Designing a small helical binder for an ArsR-type protein

The surface this binder covers is a largely hydrophobic stretch of the target, where helices present phenylalanines and leucines, bordered by charged side chains and loops with exposed backbone. The target is an HTH arsR-type domain-containing protein from Bacillales, and the 67-residue minibinder meets it with two helices. Every structure and outcome here is computed, with nothing measured at the bench.

Target sequence: MYISNKIDLKGGKELIRDSVLKPDAATFQLFEKKFKALADEKRLYILHLVQKHDSVCVCDLAEMIDMPQSKLSYHLKQLLDAQFVTVEKKGTWNYYSINDEELNGVLSDQLCCLFRNEDKC

Starting binder: SPWTIEEALEFLNRLARTLNRILLRIYRNPGGPEMEELINQLKELGEAGALVEEDPAESRRILARLQ

Here is the predicted structure of the unmutated complex.
């Protein structure tokens, strides 16, 4: 098979760069988690809400999306394991925030703007 | 792993470009007639990623179908 579009491996516009890639089983398993984490409509909306509110507790998030907390916790775990969110315990509650570095590592600039629902893109 | 850095980079970037194409279609036409199929394509993309080491040939076949 002849590849009609070449990848520029020397830098620039490639989303995943050789400077961060180690081609071993753990690396491929992490990227599997990343791609699967984004393969769910509700999880994409959860990411949108977390980004919109900068930092949000699981209780408020469950109310916003009208989802049982056990189901929401499953989705948040998928995002956490993919490294797209971070969690911080503040008092008795867990607060979730976007991990911008990791999300921007797999999403184009155009998509990151649309994902965040920003008019300024 | 039998993958060279260059081969792994090429394949993972194909997965990432495919991911971005599908997500862009989802977000530009939310609730459109293709939504269920696009979500299924995302799930297939995740499966292709899982097969990279175990069955690279099948992983490549799945990715080719998503093109």

Each design is made from the incumbent, the best design so far, and compared with it. Edits carry forward only when a design becomes the incumbent.

1. What happens with L12->I and L15->W, both in the binder's first helix? Prediction: the design scores below the incumbent. Binder L12 lies against target L21, F28 and F31, and binder L15 against target F35. A branch nearer the backbone or a bulky indole could disturb this fit, but the variant has no reliable pose, and neither edit can be singled out.

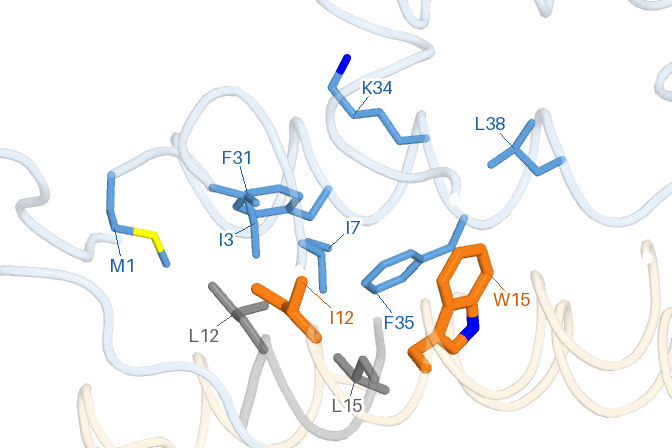
Binder edits L12->I and L15->W near target F31, K34, F35 and L38, with old side chains gray, new ones orange and target residues blue. Here and below, any dashes link polar atoms that lie close in one sampled model; the text goes by what most predictions agree on, which may be fewer bonds.

2. How does the shorter polar side chain of N20->S fare? Prediction: it scores far below the incumbent. From the first helix, binder N20 hydrogen-bonds to the backbone of target V106 and S108 and to the S108 side chain, while touching L107 and L111. Serine probably lacks the reach to replace an amide that both donates and accepts hydrogen bonds, though its own placement is uncertain.

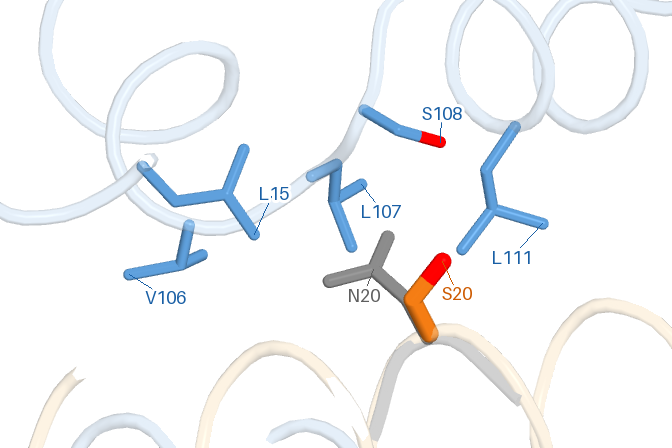
Binder N20->S, overlaid on the earlier design's pose, beside target V106, L107, S108 and L111.

3. Suppose each helix receives an aromatic ring, through A16->Y and L45->W? Prediction: the pair scores below the incumbent. Binder A16 touches target L15, whereas binder L45 has no consistent partner on the target. Either ring might crowd its surroundings, but without a dependable pose the cause stays open.

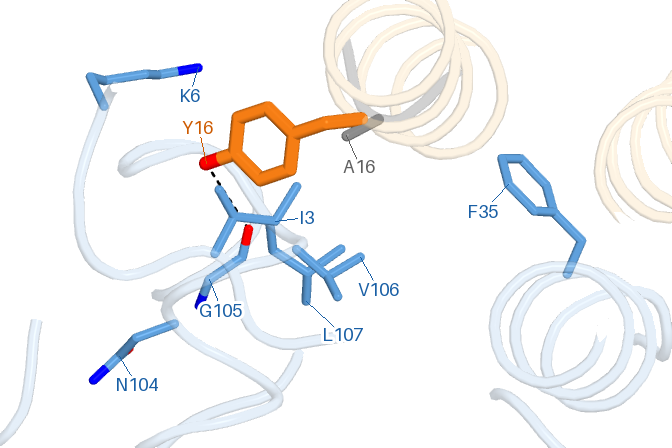
Binder A16->Y with target F35, G105, V106 and L107.

4. What does A8->R do near the start of the first helix? Prediction: this design scores far below the incumbent. The methyl group of binder A8 rests on target F28. Arginine's contacts cannot be assigned, but a long, charged side chain plausibly fits badly where a methyl meets a ring.

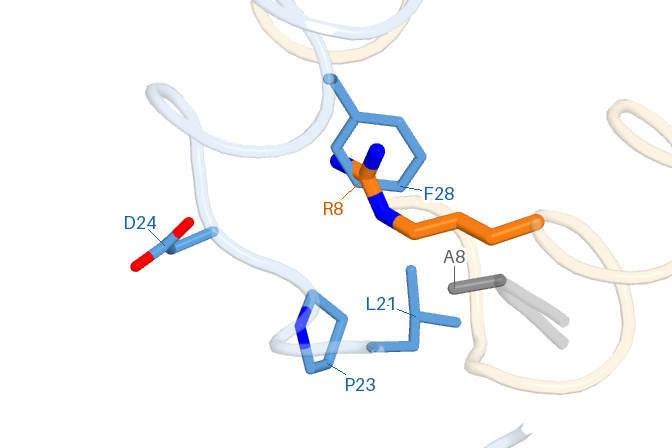
Binder A8->R, superimposed on the earlier design's pose, near target L21, P23, D24 and F28.

5. And S1->Y together with L23->P? Prediction: the result scores far below the incumbent. Binder S1, in the opening loop, hydrogen-bonds to the backbone of target P23, and binder L23 sits against target L44 and L111. No trustworthy pose emerges after the edits. Proline lacks the backbone NH a helix needs and may distort the first helix, although the tyrosine could also contribute.

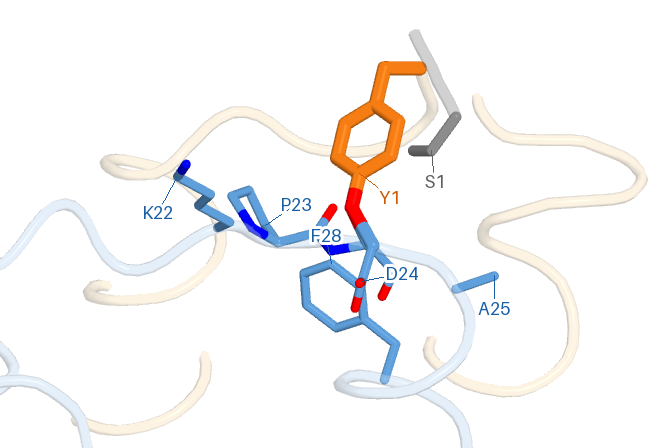
Binder S1->Y beside target K22, P23, D24 and A25.

6. What about L23->F alone, which keeps that position hydrophobic? Prediction: it scores far below the incumbent. The variant cannot be placed with confidence, so the explanation is an inference: the space by target L44 and L111 seems to suit leucine's shape better than a larger, flat ring.

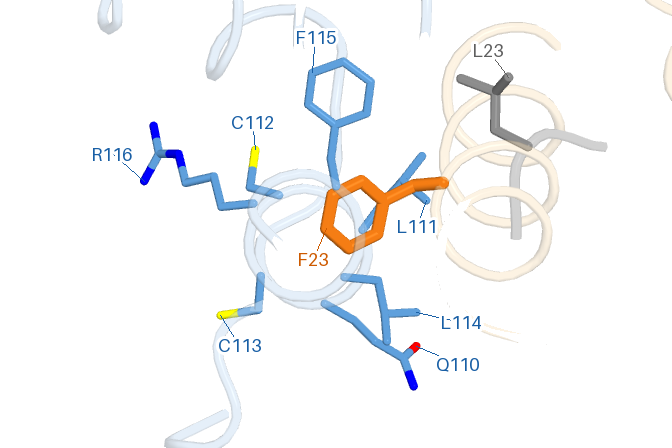
Binder L23->F, laid over the earlier design's pose, near target L111, L114 and F115.

7. Where do E6->W and K43->I, one in each helix, leave the design? Prediction: it scores below the incumbent. Neither binder E6 nor K43 holds a steady contact with the target, and the new pose is uncertain, so contacts do not explain the result.

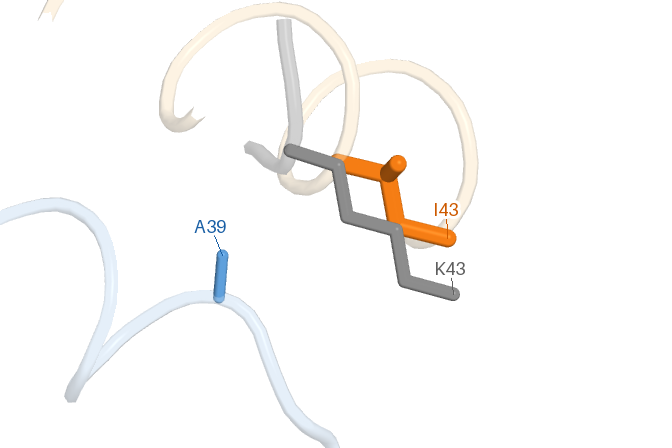
Binder K43->I with target A39.

8. What follows when N13->L replaces an amide with a hydrocarbon of similar size? Prediction: the design scores far below the incumbent. Binder N13, in the first helix, touches target E14 and I16 and hydrogen-bonds to the backbone of target L15 and I16. A leucine side chain cannot make those bonds, which is the likely cost, though no reliable pose confirms it.

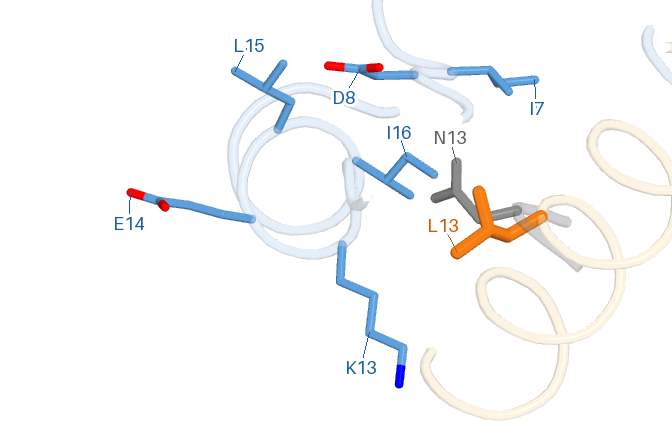
Binder N13->L beside target E14, L15 and I16.

9. How does V52->A, in the second helix, compare? Prediction: it scores above the incumbent and takes its place. Binder A52 touches target F28, as the valine does. Elsewhere, binder A8 and L9 gain contact with target P23, binder Y27 gains a hydrogen bond to the backbone of target L44, and binder L9 leaves target I16, R17 and L21. The smaller side chain may let the binder settle differently around target F28.

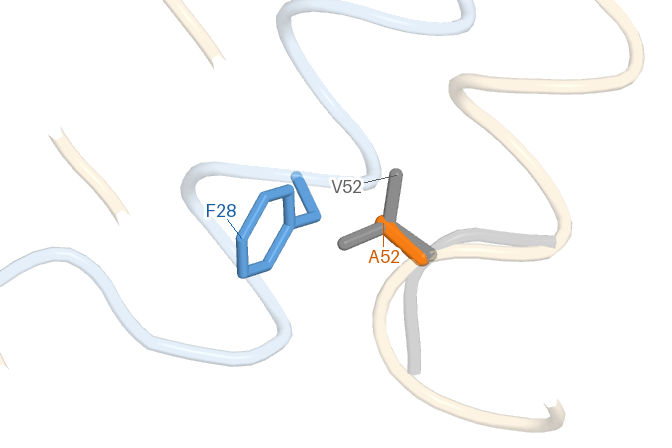
Binder V52->A next to target F28.

10. With A52 in place, what comes of N13->V and E53->Y? Prediction: together they score far below the incumbent. Binder N13 hydrogen-bonds to target E14 and the backbone of L15 and I16, while binder E53 touches target A25. The new contacts are unresolved. Losing the amide would fit the outcome of design 8, but the tyrosine's share is unknown.

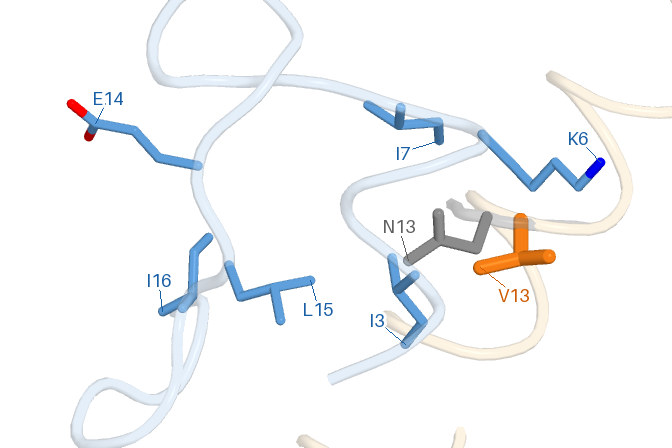
Binder N13->V near target I7, E14, L15 and I16.

11. What if N20->S is paired with A52->L? Prediction: this combination scores far below the incumbent. It removes the amide that bonds to target V106 and S108 and adds bulk at the position facing target F28. Designs 2 and 9 give grounds to suspect each edit, and there is no firm pose to separate them.

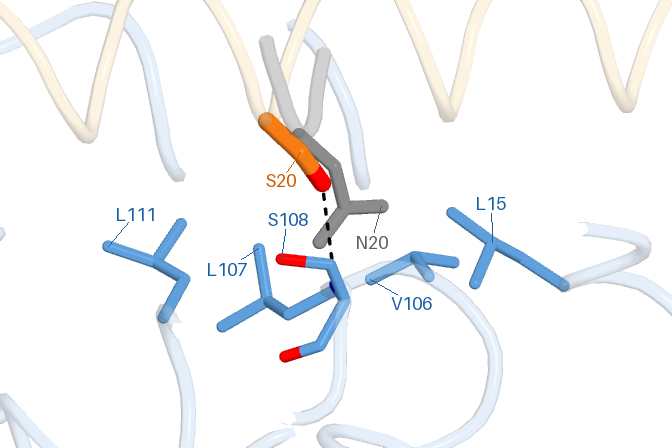
Binder N20->S with target V106, L107, S108 and L111.

12. What is the effect of two glutamates in the first helix, I5->E and L24->E? Prediction: the design scores above the incumbent, and both edits carry forward. Binder I5 rests on target P23, whereas E5 only grazes target L21, K22 and P23. Binder L24 touches target Q110 and L111, and E24 keeps the L111 contact. Binder L9 also regains target I16. These positions may be exposed enough to suit a charge, but the contacts give no clear reason for the gain.

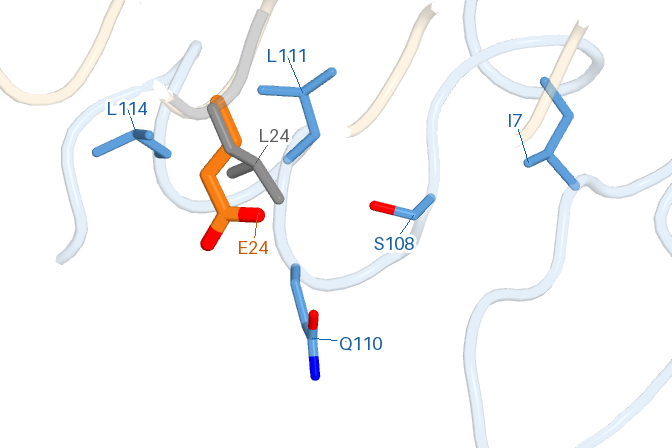
Binder L24->E near target S108, Q110, L111 and L114.

13. How do A16->R and L19->W fare in the middle of the first helix? Prediction: the design scores far above the incumbent and replaces it. Where binder A16 touches target L15, R16 forms a salt bridge with target E14 and lies along F31 and F35. Binder W19 keeps leucine's contacts with target F35 and L38, extends to F84, V106 and L107, and hydrogen-bonds to the F35 backbone. Among other shifts, binder E24 gains a hydrogen bond to target S108, while binder N13 loses its bond to target L15. Fuller hydrophobic packing and new polar pairings probably explain the gain, which belongs to the two edits jointly.

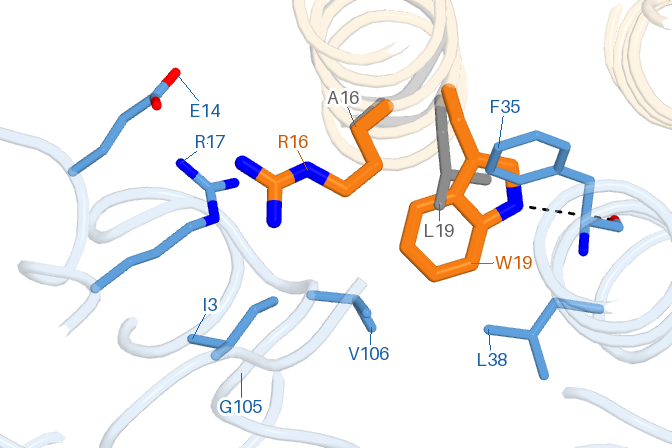
Binder L19->W and A16->R among target E14, F35, L38 and V106.

14. What does L12->P do to this incumbent? Prediction: the design scores far below it. Binder P12 touches the same target residues as leucine: P23, F28 and F31. However, binder E5 loses target K22, binder A8 loses target F28, and binder W19 loses its backbone hydrogen bond to target F35. Proline may strain the first helix, at a cost that a new contact between binder N20 and target L111 does not repay.

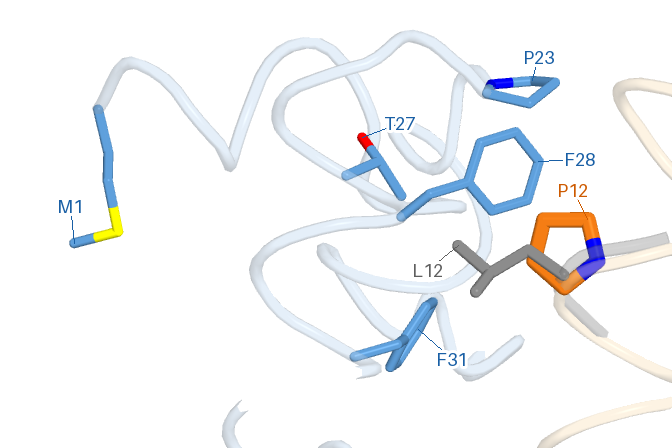
Binder L12->P facing target P23, T27, F28 and F31.

15. Turning to the second helix, what about I39->E? Prediction: it scores about level with the incumbent, which stays. Binder E39 keeps isoleucine's contacts with target A39 and D40 and adds a hydrogen bond to the backbone of target E41. It also comes close to that residue's negative charge, so attraction and repulsion may cancel.

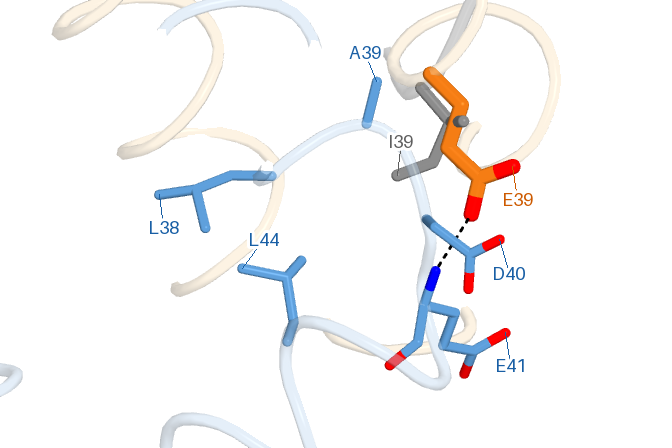
Binder I39->E beside target A39, D40 and E41.

16. How does K43->I behave on its own? Prediction: the design scores roughly even with the incumbent and is not kept. Lysine and isoleucine alike only brush target K36 and A39, so the position appears peripheral. This casts suspicion on E6->W in design 7, although the incumbent has changed since then.

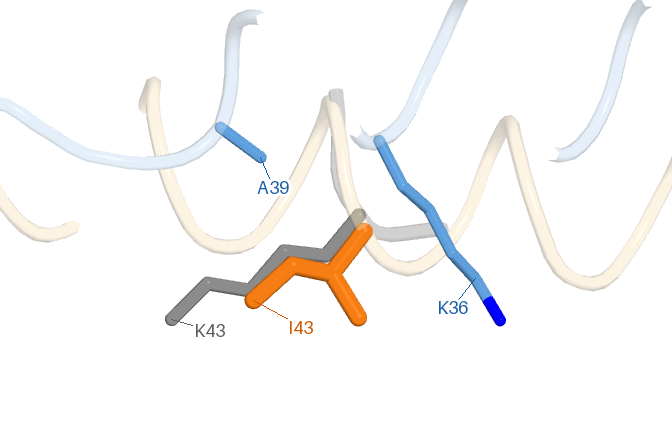
Binder K43->I near target K36 and A39.

17. What results from combining L12->I with N20->S? Prediction: the pair scores below the incumbent. Binder I12 retains target P23, F28 and F31 and adds T27. Binder S20 merely skims target V106, L107, S108 and L111, without asparagine's bonds to the backbone, and binder W19 and E24 lose their hydrogen bonds to the target too. Given design 2, serine is the likelier cause, though it is not isolated here.

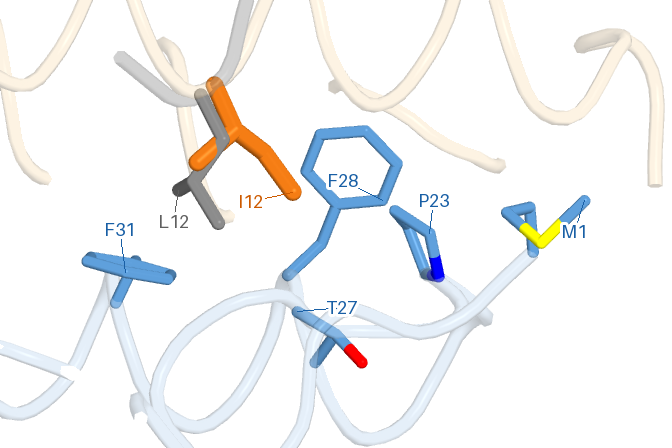
Binder L12->I with target P23, T27, F28 and F31.

18. What changes when E53->D shortens an acid in the second helix? Prediction: the design scores on a par with the incumbent, which remains. Binder E53 touches target A25 and F28, while D53 gives up F28, keeps A25 and hydrogen-bonds to its backbone. Binder Y27 gains target L114, and binder W19 loses its bond to target F35. The exchanges seem to balance.

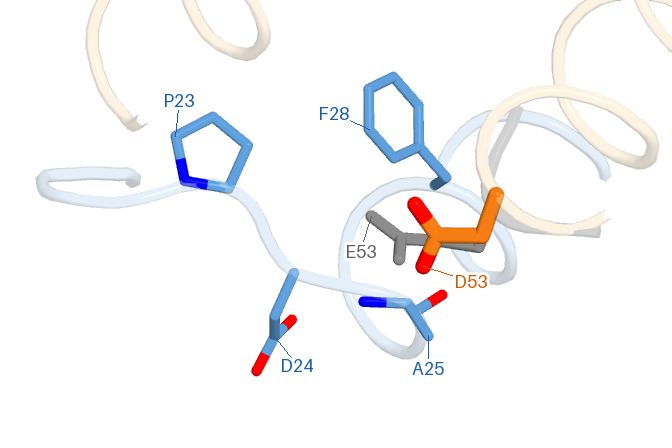
Binder E53->D near target D24, A25 and F28.

19. And N20->D, which keeps the shape but adds a charge? Prediction: it scores below the incumbent. Binder N20 bonds to the backbone of target V106 and S108, whereas D20 holds no lasting contact. Binder L23 also loses target L111, and binder Y27 trades target F115 for L114. Aspartate has no side-chain NH to offer a backbone carbonyl, which suggests that this site needs a donor as well as the proper length.

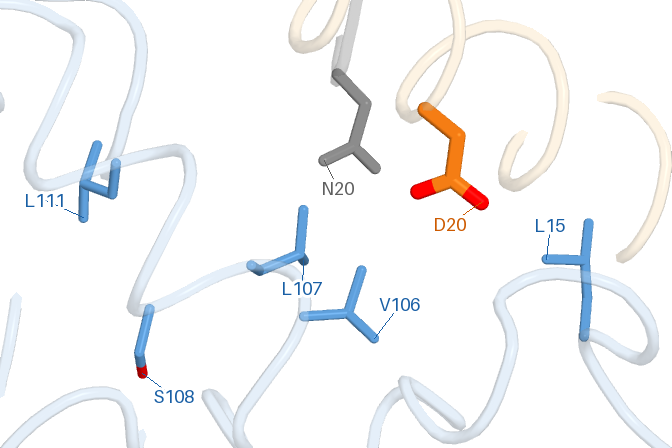
Binder N20->D beside target V106, L107, S108 and L111.

The best of the series is design 13, which carries I5->E, A16->R, L19->W, L24->E and V52->A. It scores far above the starting binder, and its interface is predicted with confidence.

Final binder: SPWTEEEALEFLNRLRRTWNRILERIYRNPGGPEMEELINQLKELGEAGALAEEDPAESRRILARLQ

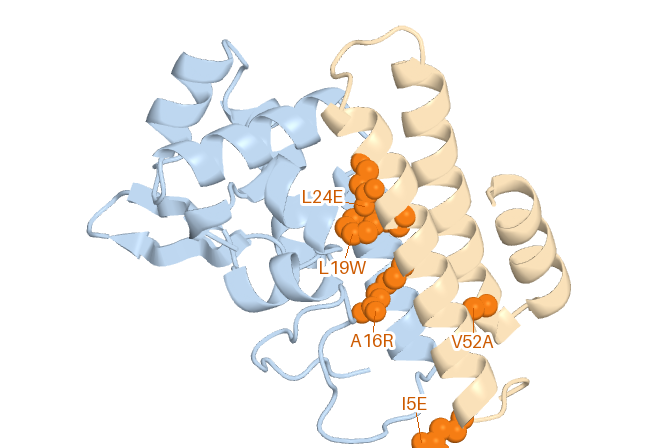
The whole final complex, with the target pale blue, the binder pale orange and the side chains that differ from the start as orange spheres.

What, then, does this target want? The predictions favor an unbroken first helix that lays fitted hydrophobic side chains along the target: a small A8 on target F28, L12 and L15 across target F28, F31 and F35, and L23 and Y27 by target L111. They favor binder R16 and W19 as a pair, with the arginine reaching target E14 and the tryptophan lying among target F35, L38, F84, V106 and L107. They also favor asparagine at binder positions 13 and 20, probably for its hydrogen bonds to exposed target backbone.

On the binder's second helix, alanine is preferred at position 52, against target F28, while positions 39, 43 and 53 tolerate the single edits tried. Glutamates at binder positions 5 and 24 are favored together. The changes to avoid, by these predictions, are proline in the first helix, arginine at position 8, phenylalanine at 23, a hydrophobic replacement at 13, and serine or aspartate at 20.